Side-chain replacements in a nanobody against a mycobacterial NfeD-like protein

The target was the NfeD-like C-terminal domain-containing protein from Mycobacterium.

Target sequence: MSDALAIGCVGKLVVATRGDRGPGEVLVTVRGSKETFLAWSDDPLPKGSMVLVVETRGGRTVVVEPWNE

Starting nanobody, numbered sequentially along the chain: QVQLVESGGGLVQPGGSLRLSCVASGFTFSIYSMIVFGWFRQAPGKEREGLSLIKIGRKVSTSYSDSVKGRFTISRDNAKNTVYLQMNSLKPEDTAVYYCVATLIEGGENDQYWGQGTQVTVSS

Backbone model:
Amino acid sequence: MSDALAIGCVGKLVVATRGDRGPGEVLVTVRGSKETFLAWSDDPLPKGSMVLVVETRGGRTVVVEPWNE
Amino acid sequence: QVQLVESGGGLVQPGGSLRLSCVASGFTFSIYSMIVFGWFRQAPGKEREGLSLIKIGRKVSTSYSDSVKGRFTISRDNAKNTVYLQMNSLKPEDTAVYYCVATLIEGGENDQYWGQGTQVTVSS
Repeated sequence: MSDALAIGCVGKLVVATRGDRGPGEVLVTVRGSKETFLAWSDDPLPKGSMVLVVETRGGRTVVVEPWNE
Repeated sequence: QVQLVESGGGLVQPGGSLRLSCVASGFTFSIYSMIVFGWFRQAPGKEREGLSLIKIGRKVSTSYSDSVKGRFTISRDNAKNTVYLQMNSLKPEDTAVYYCVATLIEGGENDQYWGQGTQVTVSS
């Protein structure tokens, strides 16, 4: 899928994020199709966290926030 | 079948305003743990760009890309299953086809639907 299609989707971190020190990786599944993106977040989030993709930065890179539901 | 229908596009001068509407049908809110509506756009020769999200779960929250923050406002009318994008202080670079998108979320799975798009042209 294109990077923009991940916006508004929930995913699971397969590599932890480190805030502004470095990205993690998020796995997003859309109708059974799985894609992994580099993921940045404001605060560090551990591997296994559920997150919402809110933005793309190009280059298979997204911005995520904690999914609190 | 899930359907999203956008309206409200058109030609407007720089500095002007438009309100886009997206009418959603064909699904039942109660069977999803979260529903995310978003507005996206695609200008000629560019990739699709996410503009704003409204996230509907236990609570309702909104977010905006930096390119539109302070100028655009997403809102919804739950009774009409309608999501709006109020666009103010429009610039020529806002010229694009605007899409409404719904992501229906249950069990960590995303079921995503797109509208047909509506053209917005900002020009003198």

All structures and binding outcomes described here were predicted by computation, and none was measured in an assay.

(1) T103N, in CDR3 of the starting nanobody, was predicted to diminish binding sharply. Thr103 had rested against target Gly8 and Cys9, and the variant could not be placed reliably on the target. A compact, branched side chain may have suited this close approach to a strand better than a polar amide. The starting design remained the template, the best design so far and the basis for the next variant.

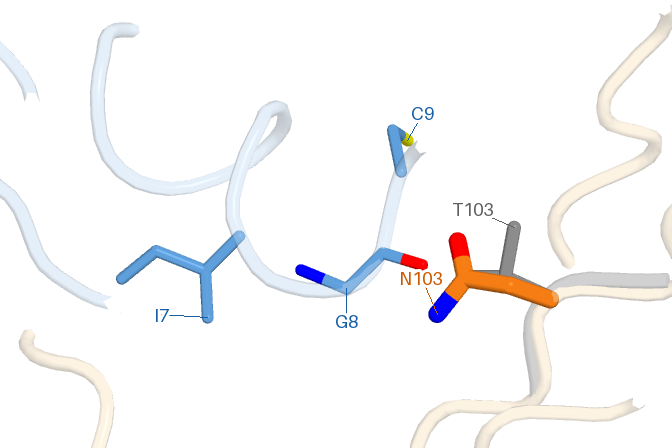
T103N beside target Ile7, Gly8 and Cys9, with the variant laid onto the template's pose, the old side chain gray, the new one orange and target residues blue. Here and below, any dashes link polar atoms that lie close in one sampled model; the discussion ignores those that don't recur across predictions.

(2) K55Y in CDR2 with N110D in CDR3 was predicted to diminish binding greatly. Lys55 had contacted target Leu52 and formed a salt bridge with Glu65. Asn110 had lain against target Cys9 and Val30 and hydrogen-bonded to the backbone of Val10 and Thr29, while its own backbone paired with Thr29 and Arg31. No dependable complex emerged, and the effects of the two replacements could not be separated.

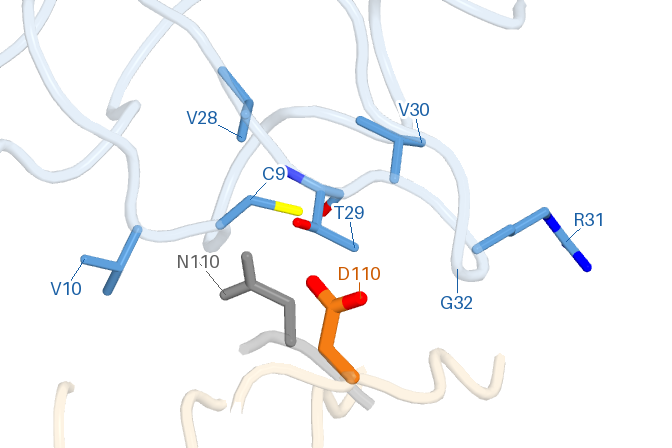
N110D with target Cys9, Val10 and Val28 through Gly32.

(3) L53V in CDR2 with D111P in CDR3 was predicted to diminish binding severely. Leu53 had covered target Ile7, Gly8 and Val54, and Asp111 had formed a salt bridge with target Arg31. The variant's position was uncertain. Valine's shorter reach, the lost charge or proline's restriction of the loop could each have contributed.

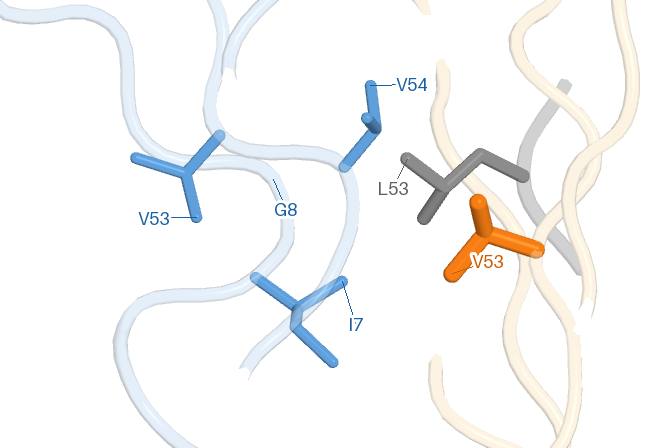
L53V with target Ile7, Gly8, Val53 and Val54.

(4) R58Y in CDR2 with D111E left predicted binding about the same, and the template was kept. Arg58 had met target Glu69 through close contact and a backbone hydrogen bond, whereas Tyr58 only grazed it. Glu111 did not preserve the salt bridge to target Arg31. New contacts from binder Val36 to target Leu52 and Trp67 may have compensated, or the lost interactions may have contributed little.

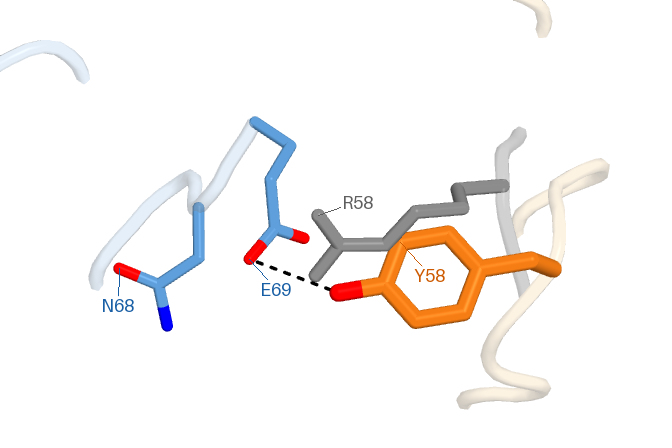
R58Y near target Asn68 and Glu69.

(5) L53Y with the CDR3 replacement E109T was predicted to diminish binding greatly. Tyr53 kept target Val54 and reached Leu52 but gave up Ile7 and Gly8, while Thr109 contacted target Thr29 as the glutamate had. Other contacts rearranged, with binder Val36 leaving target Gly8 and binder Gln112 losing its hydrogen bond to target Leu5. The larger ring may have shifted the nanobody, although its effect was not isolated.

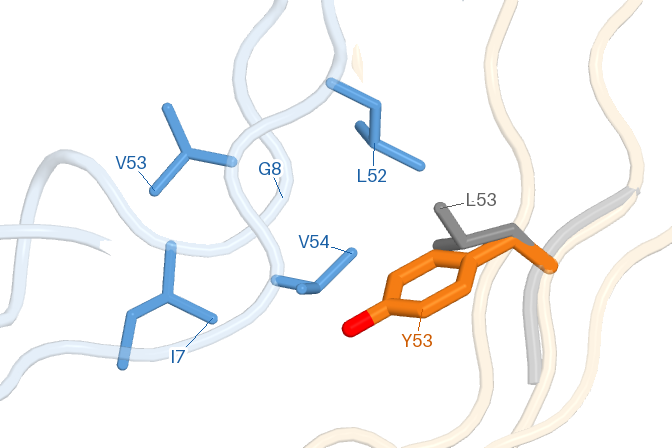
L53Y with target Ile7, Gly8, Leu52 and Val54, the template laid onto the variant's pose.

(6) N110D with Y113L, both in CDR3, was predicted to diminish binding sharply. Tyr113 had leaned on target Arg31 and hydrogen-bonded to it, a bond that a leucine side chain cannot make. The variant had no reliable bound arrangement. Its resemblance to variant 2 cast suspicion on the shared N110D.

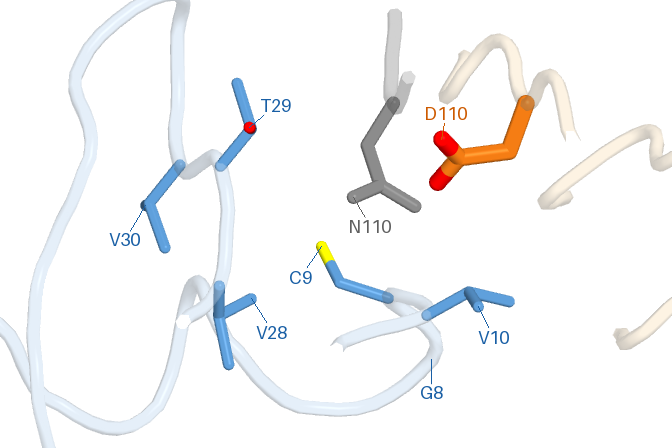
N110D with target Gly8 through Val10 and Val28 through Val30.

(7) I105M with Y113A, both in CDR3, was predicted to diminish binding. Ile105 had spanned target Val10 and Trp67, but Met105 reached only Val10, and Ala113 made no lasting contact in place of the tyrosine's hold on target Arg31. Binder Glu109 gained interactions with target Arg31 and Gly32, which apparently did not make up for the losses.

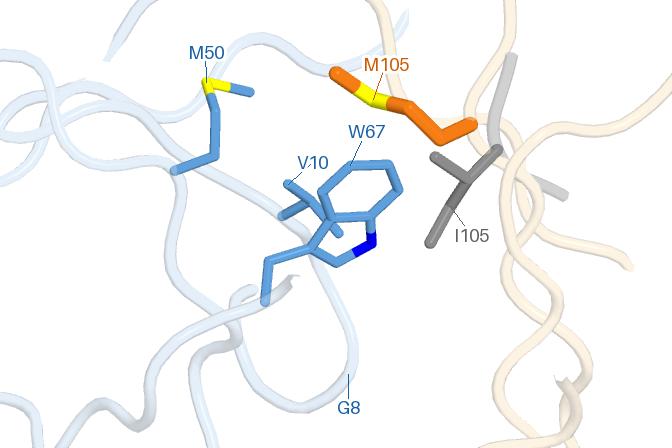
I105M with target Gly8, Val10, Met50 and Trp67.

(8) E109M alone made no appreciable difference to predicted binding and was not retained. Glu109 had rested on target Thr29, whereas Met109 merely brushed Thr29 and Val10. Neighbouring Asn110 also lost its contact with target Val30 and its backbone pairing with Thr29 and Arg31. The neutral outcome suggested that position 109 did not require a charge.

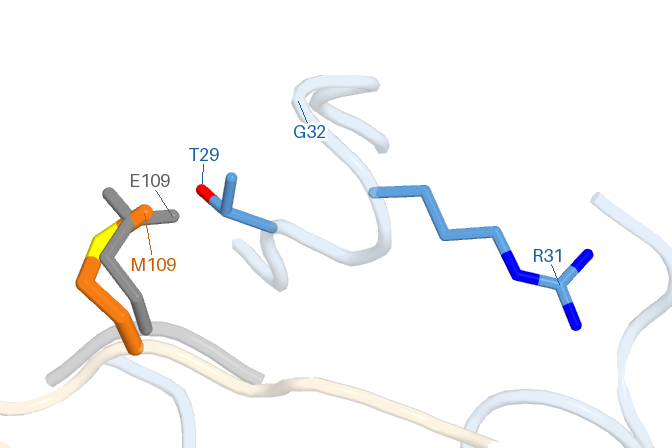
E109M near target Thr29, Arg31 and Gly32.

(9) M34N, in CDR1, was predicted to boost binding, and the variant became the template. Met34 had touched target Trp67 and Glu69, while Asn34 kept only Trp67. Binder Val36 and Lys55 now also reached that tryptophan, and binder Gln112 met target Cys9, although binder Tyr113 no longer leaned on target Arg31. In this template, the shorter side chain may have let its neighbours settle closer to the target.

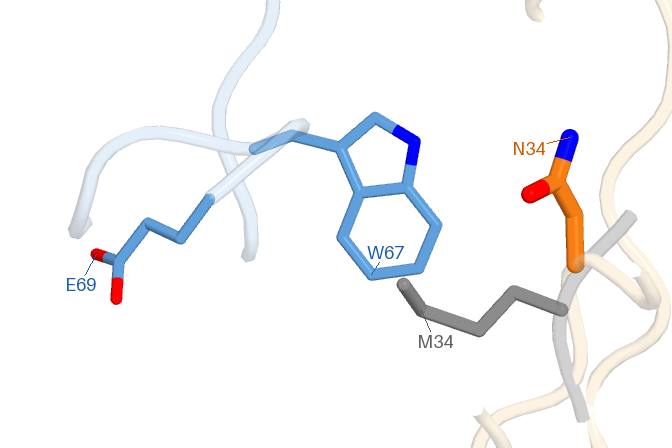
M34N beside target Trp67 and Glu69.

(10) V60G in CDR2 with G108W in CDR3 was predicted to boost binding, and both replacements joined Asn34 in the template. Position 60 made no persistent target contact before or after. Gly108 had only skimmed the surface, whereas Trp108 lay across target Gly11, Lys12, Ser49 and Met50. Covering these strand residues with a broad ring was the likelier source of the gain, but an effect of Gly60 on loop shape could not be excluded.

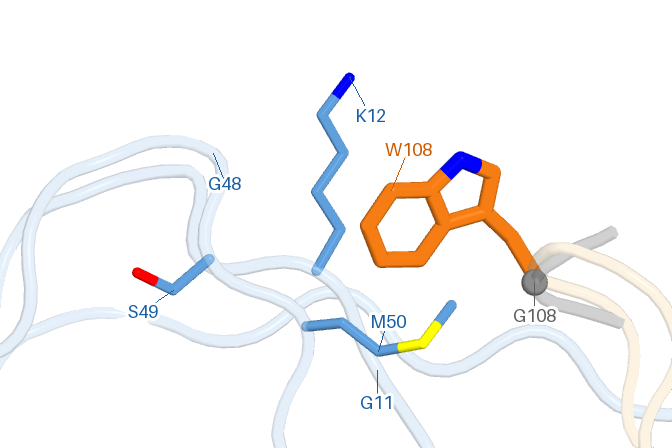
G108W with target Gly11, Lys12 and Gly48 through Met50.

(11) N110D on its own was predicted to diminish binding greatly. Asp110 lost the asparagine's hydrogen bonds and made only glancing contact with target Cys9, Val10 and Thr29. Binder Thr103 and Glu109 also lost contacts, and binder Arg48 came near the like charge of target Arg31. Aspartate resembles asparagine in shape, but its charged side chain cannot donate a hydrogen bond, which probably made it a poor partner for the target backbone. This replacement could have sufficed to explain variants 2 and 6.

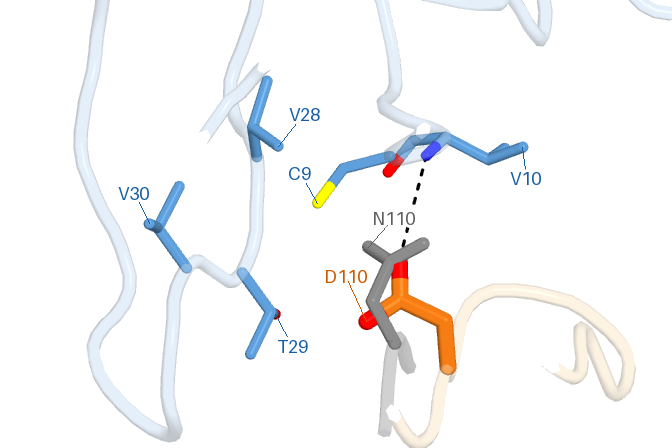
N110D with target Cys9, Val10, Val28, Thr29 and Val30.

(12) S61R in CDR2 with E109Q left predicted binding essentially unchanged, so neither was adopted. Ser61 had lacked a stable partner, and Arg61 only grazed target Glu69. Gln109 preserved both the contact with target Thr29 and the hydrogen bond to the Gly32 backbone, again suggesting that the charge at 109 was dispensable.

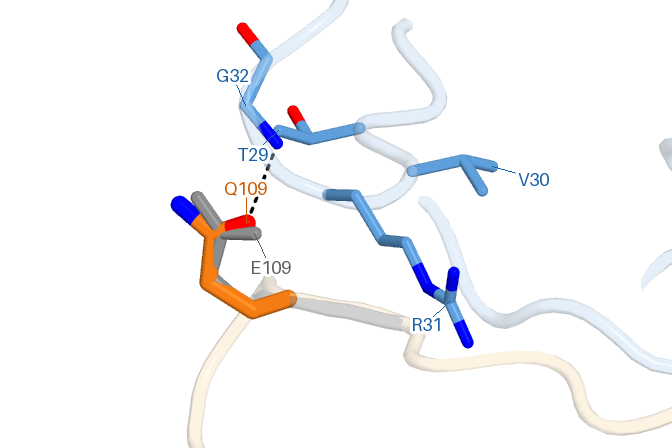
E109Q beside target Thr29 through Gly32.

(13) N110I with Q112E, both in CDR3, was predicted to diminish binding severely. Gln112 had touched target Cys9 and hydrogen-bonded to the Leu5 backbone and, through its own backbone, to Arg31. The complex could not be modelled with confidence. Each replacement removed a side-chain amide able to donate hydrogen bonds, so either could have been responsible.

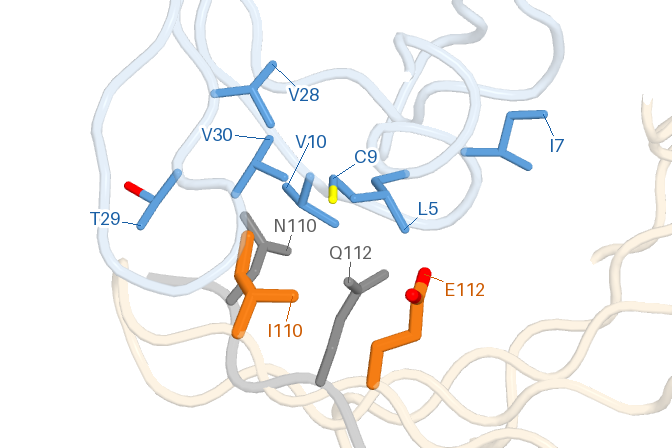
N110I and Q112E with target Leu5, Ile7, Cys9, Val10 and Thr29.

(14) N34M with F37M, both in CDR1, was predicted to boost binding, and this variant became the template. The restored Met34 kept target Trp67 and added Met50, while position 37 had no sustained target contact with either side chain. Binder Val36 gained target Leu52, and binder Gln112 exchanged its contact with target Cys9 for a hydrogen bond to the Ile7 backbone. Since the opposite replacement at 34 had helped in variant 9, the preference there may have depended on its surroundings, or Met37 may have supplied the gain indirectly.

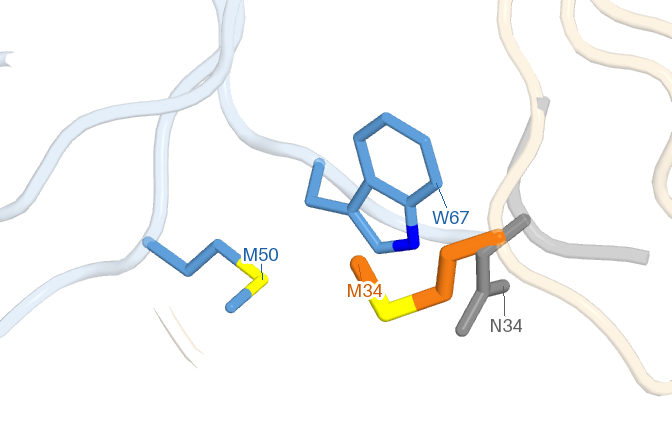
N34M with target Met50 and Trp67.

(15) V36F in CDR1 with Q112L was predicted to diminish binding sharply. Val36 had fitted among target Gly8, Leu52 and Trp67, and Gln112 had bonded to the backbone of target Leu5 and Ile7. No trustworthy placement was obtained. Phenylalanine may have crowded the valine's site, and leucine could not supply the amide's hydrogen bonds, but neither explanation was tested alone.

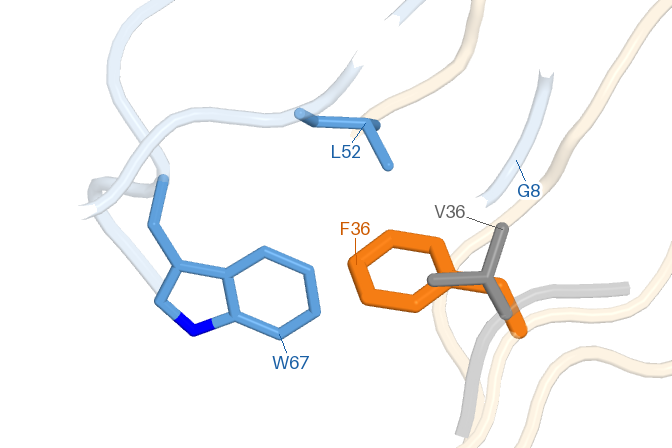
V36F with target Gly8, Leu52 and Trp67, the variant laid onto the template's pose.

(16) K55L had little effect on predicted binding, and the template stood. In this template Lys55 had no salt bridge to target Glu65, instead lying along Leu52, Trp67 and Glu69 and hydrogen-bonding to the Trp67 backbone. Leu55 retained only the contacts with target Trp67 and Glu69. The lysine's hydrocarbon portion therefore seemed to matter more than its charge.

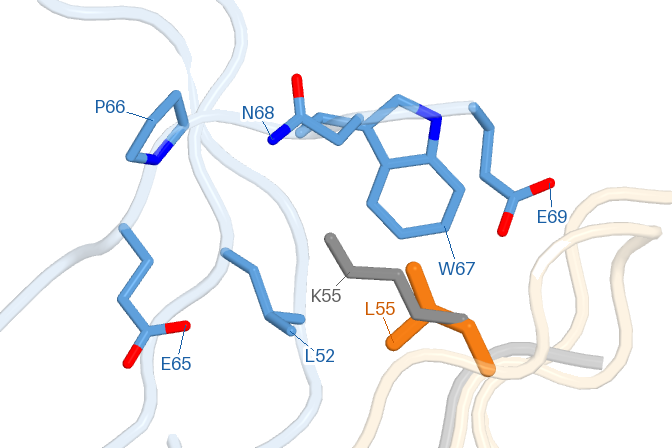
K55L with target Leu52 and Glu65 through Glu69.

(17) N110L with Q112Y was predicted to diminish binding greatly. The amides that had bonded to the target backbone at Val10 and Thr29, and at Leu5 and Ile7, gave way to a nonpolar side chain and a bulky ring, and the binding geometry was left unresolved. The result agreed with variant 13, though it again did not separate the two positions.

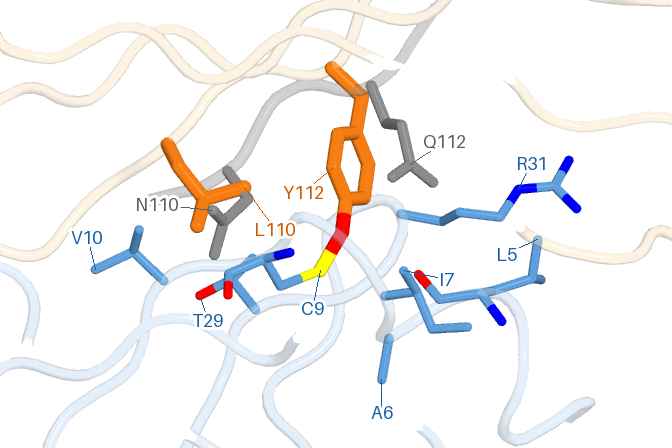
N110L and Q112Y with target Leu5, Ile7, Cys9, Val10, Thr29 and Arg31.

(18) S61K left predicted binding about level and was not carried forward. Ser61 by now formed a hydrogen bond with target Glu69, whereas Lys61 found no steady partner, and binder Val36 lost its contact with target Leu52. Glu69 ends the target chain shown and may have been too exposed or mobile for that bond, or a nearby positive charge, to count for much.

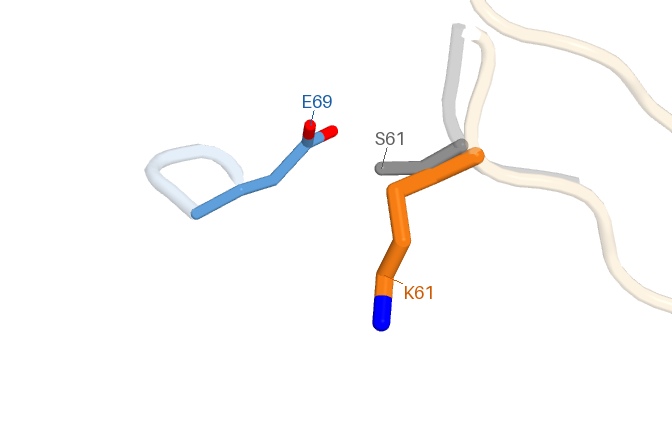
S61K near target Glu69.

The best design overall was variant 14, which differed from the start by F37M, V60G and G108W, with position 34 back at methionine. It was predicted to bind far better than the starting nanobody, and its interface was modelled with confidence.

Final sequence: QVQLVESGGGLVQPGGSLRLSCVASGFTFSIYSMIVMGWFRQAPGKEREGLSLIKIGRKGSTSYSDSVKGRFTISRDNAKNTVYLQMNSLKPEDTAVYYCVATLIEGWENDQYWGQGTQVTVSS

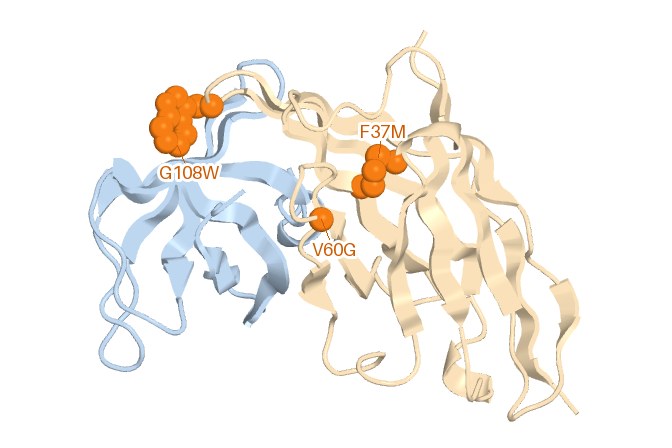
The whole final complex, with the target pale blue, the nanobody pale orange and the side chains that differ from the start as orange spheres.

Taken together, the predictions favored a CDR3 that hydrogen-bonded to the target's backbone through neutral amides. The evidence was strongest for Asn110, at target Val10 and Thr29, where even aspartate caused a large predicted loss. Gln112 played a similar part at target Leu5 and Ile7, although it was never replaced alone. Around these, the favored design had compact Thr103 against target Gly8 and Cys9, branched Ile105 between target Val10 and Trp67, and the large ring of Trp108 over target Gly11, Lys12 and Met50.

Outside CDR3, the predictions favored medium-sized nonpolar side chains on the target surface formed by Ile7, Gly8, Met50, Leu52, Val54 and Trp67. Binder Val36 and Leu53 served this role, supported by Met34 and by either lysine or leucine at 55. Framework Phe40 and Trp114 added aromatic contacts with target Ile7 and Leu5, respectively. Charge appeared to matter little at binder positions 55, 61 and 109. The predictions argued against replacing Asn110 or placing asparagine at 103 and, less certainly because the replacements came in pairs, against enlarging Val36, resizing Leu53, putting proline at 111 or removing the amide at 112.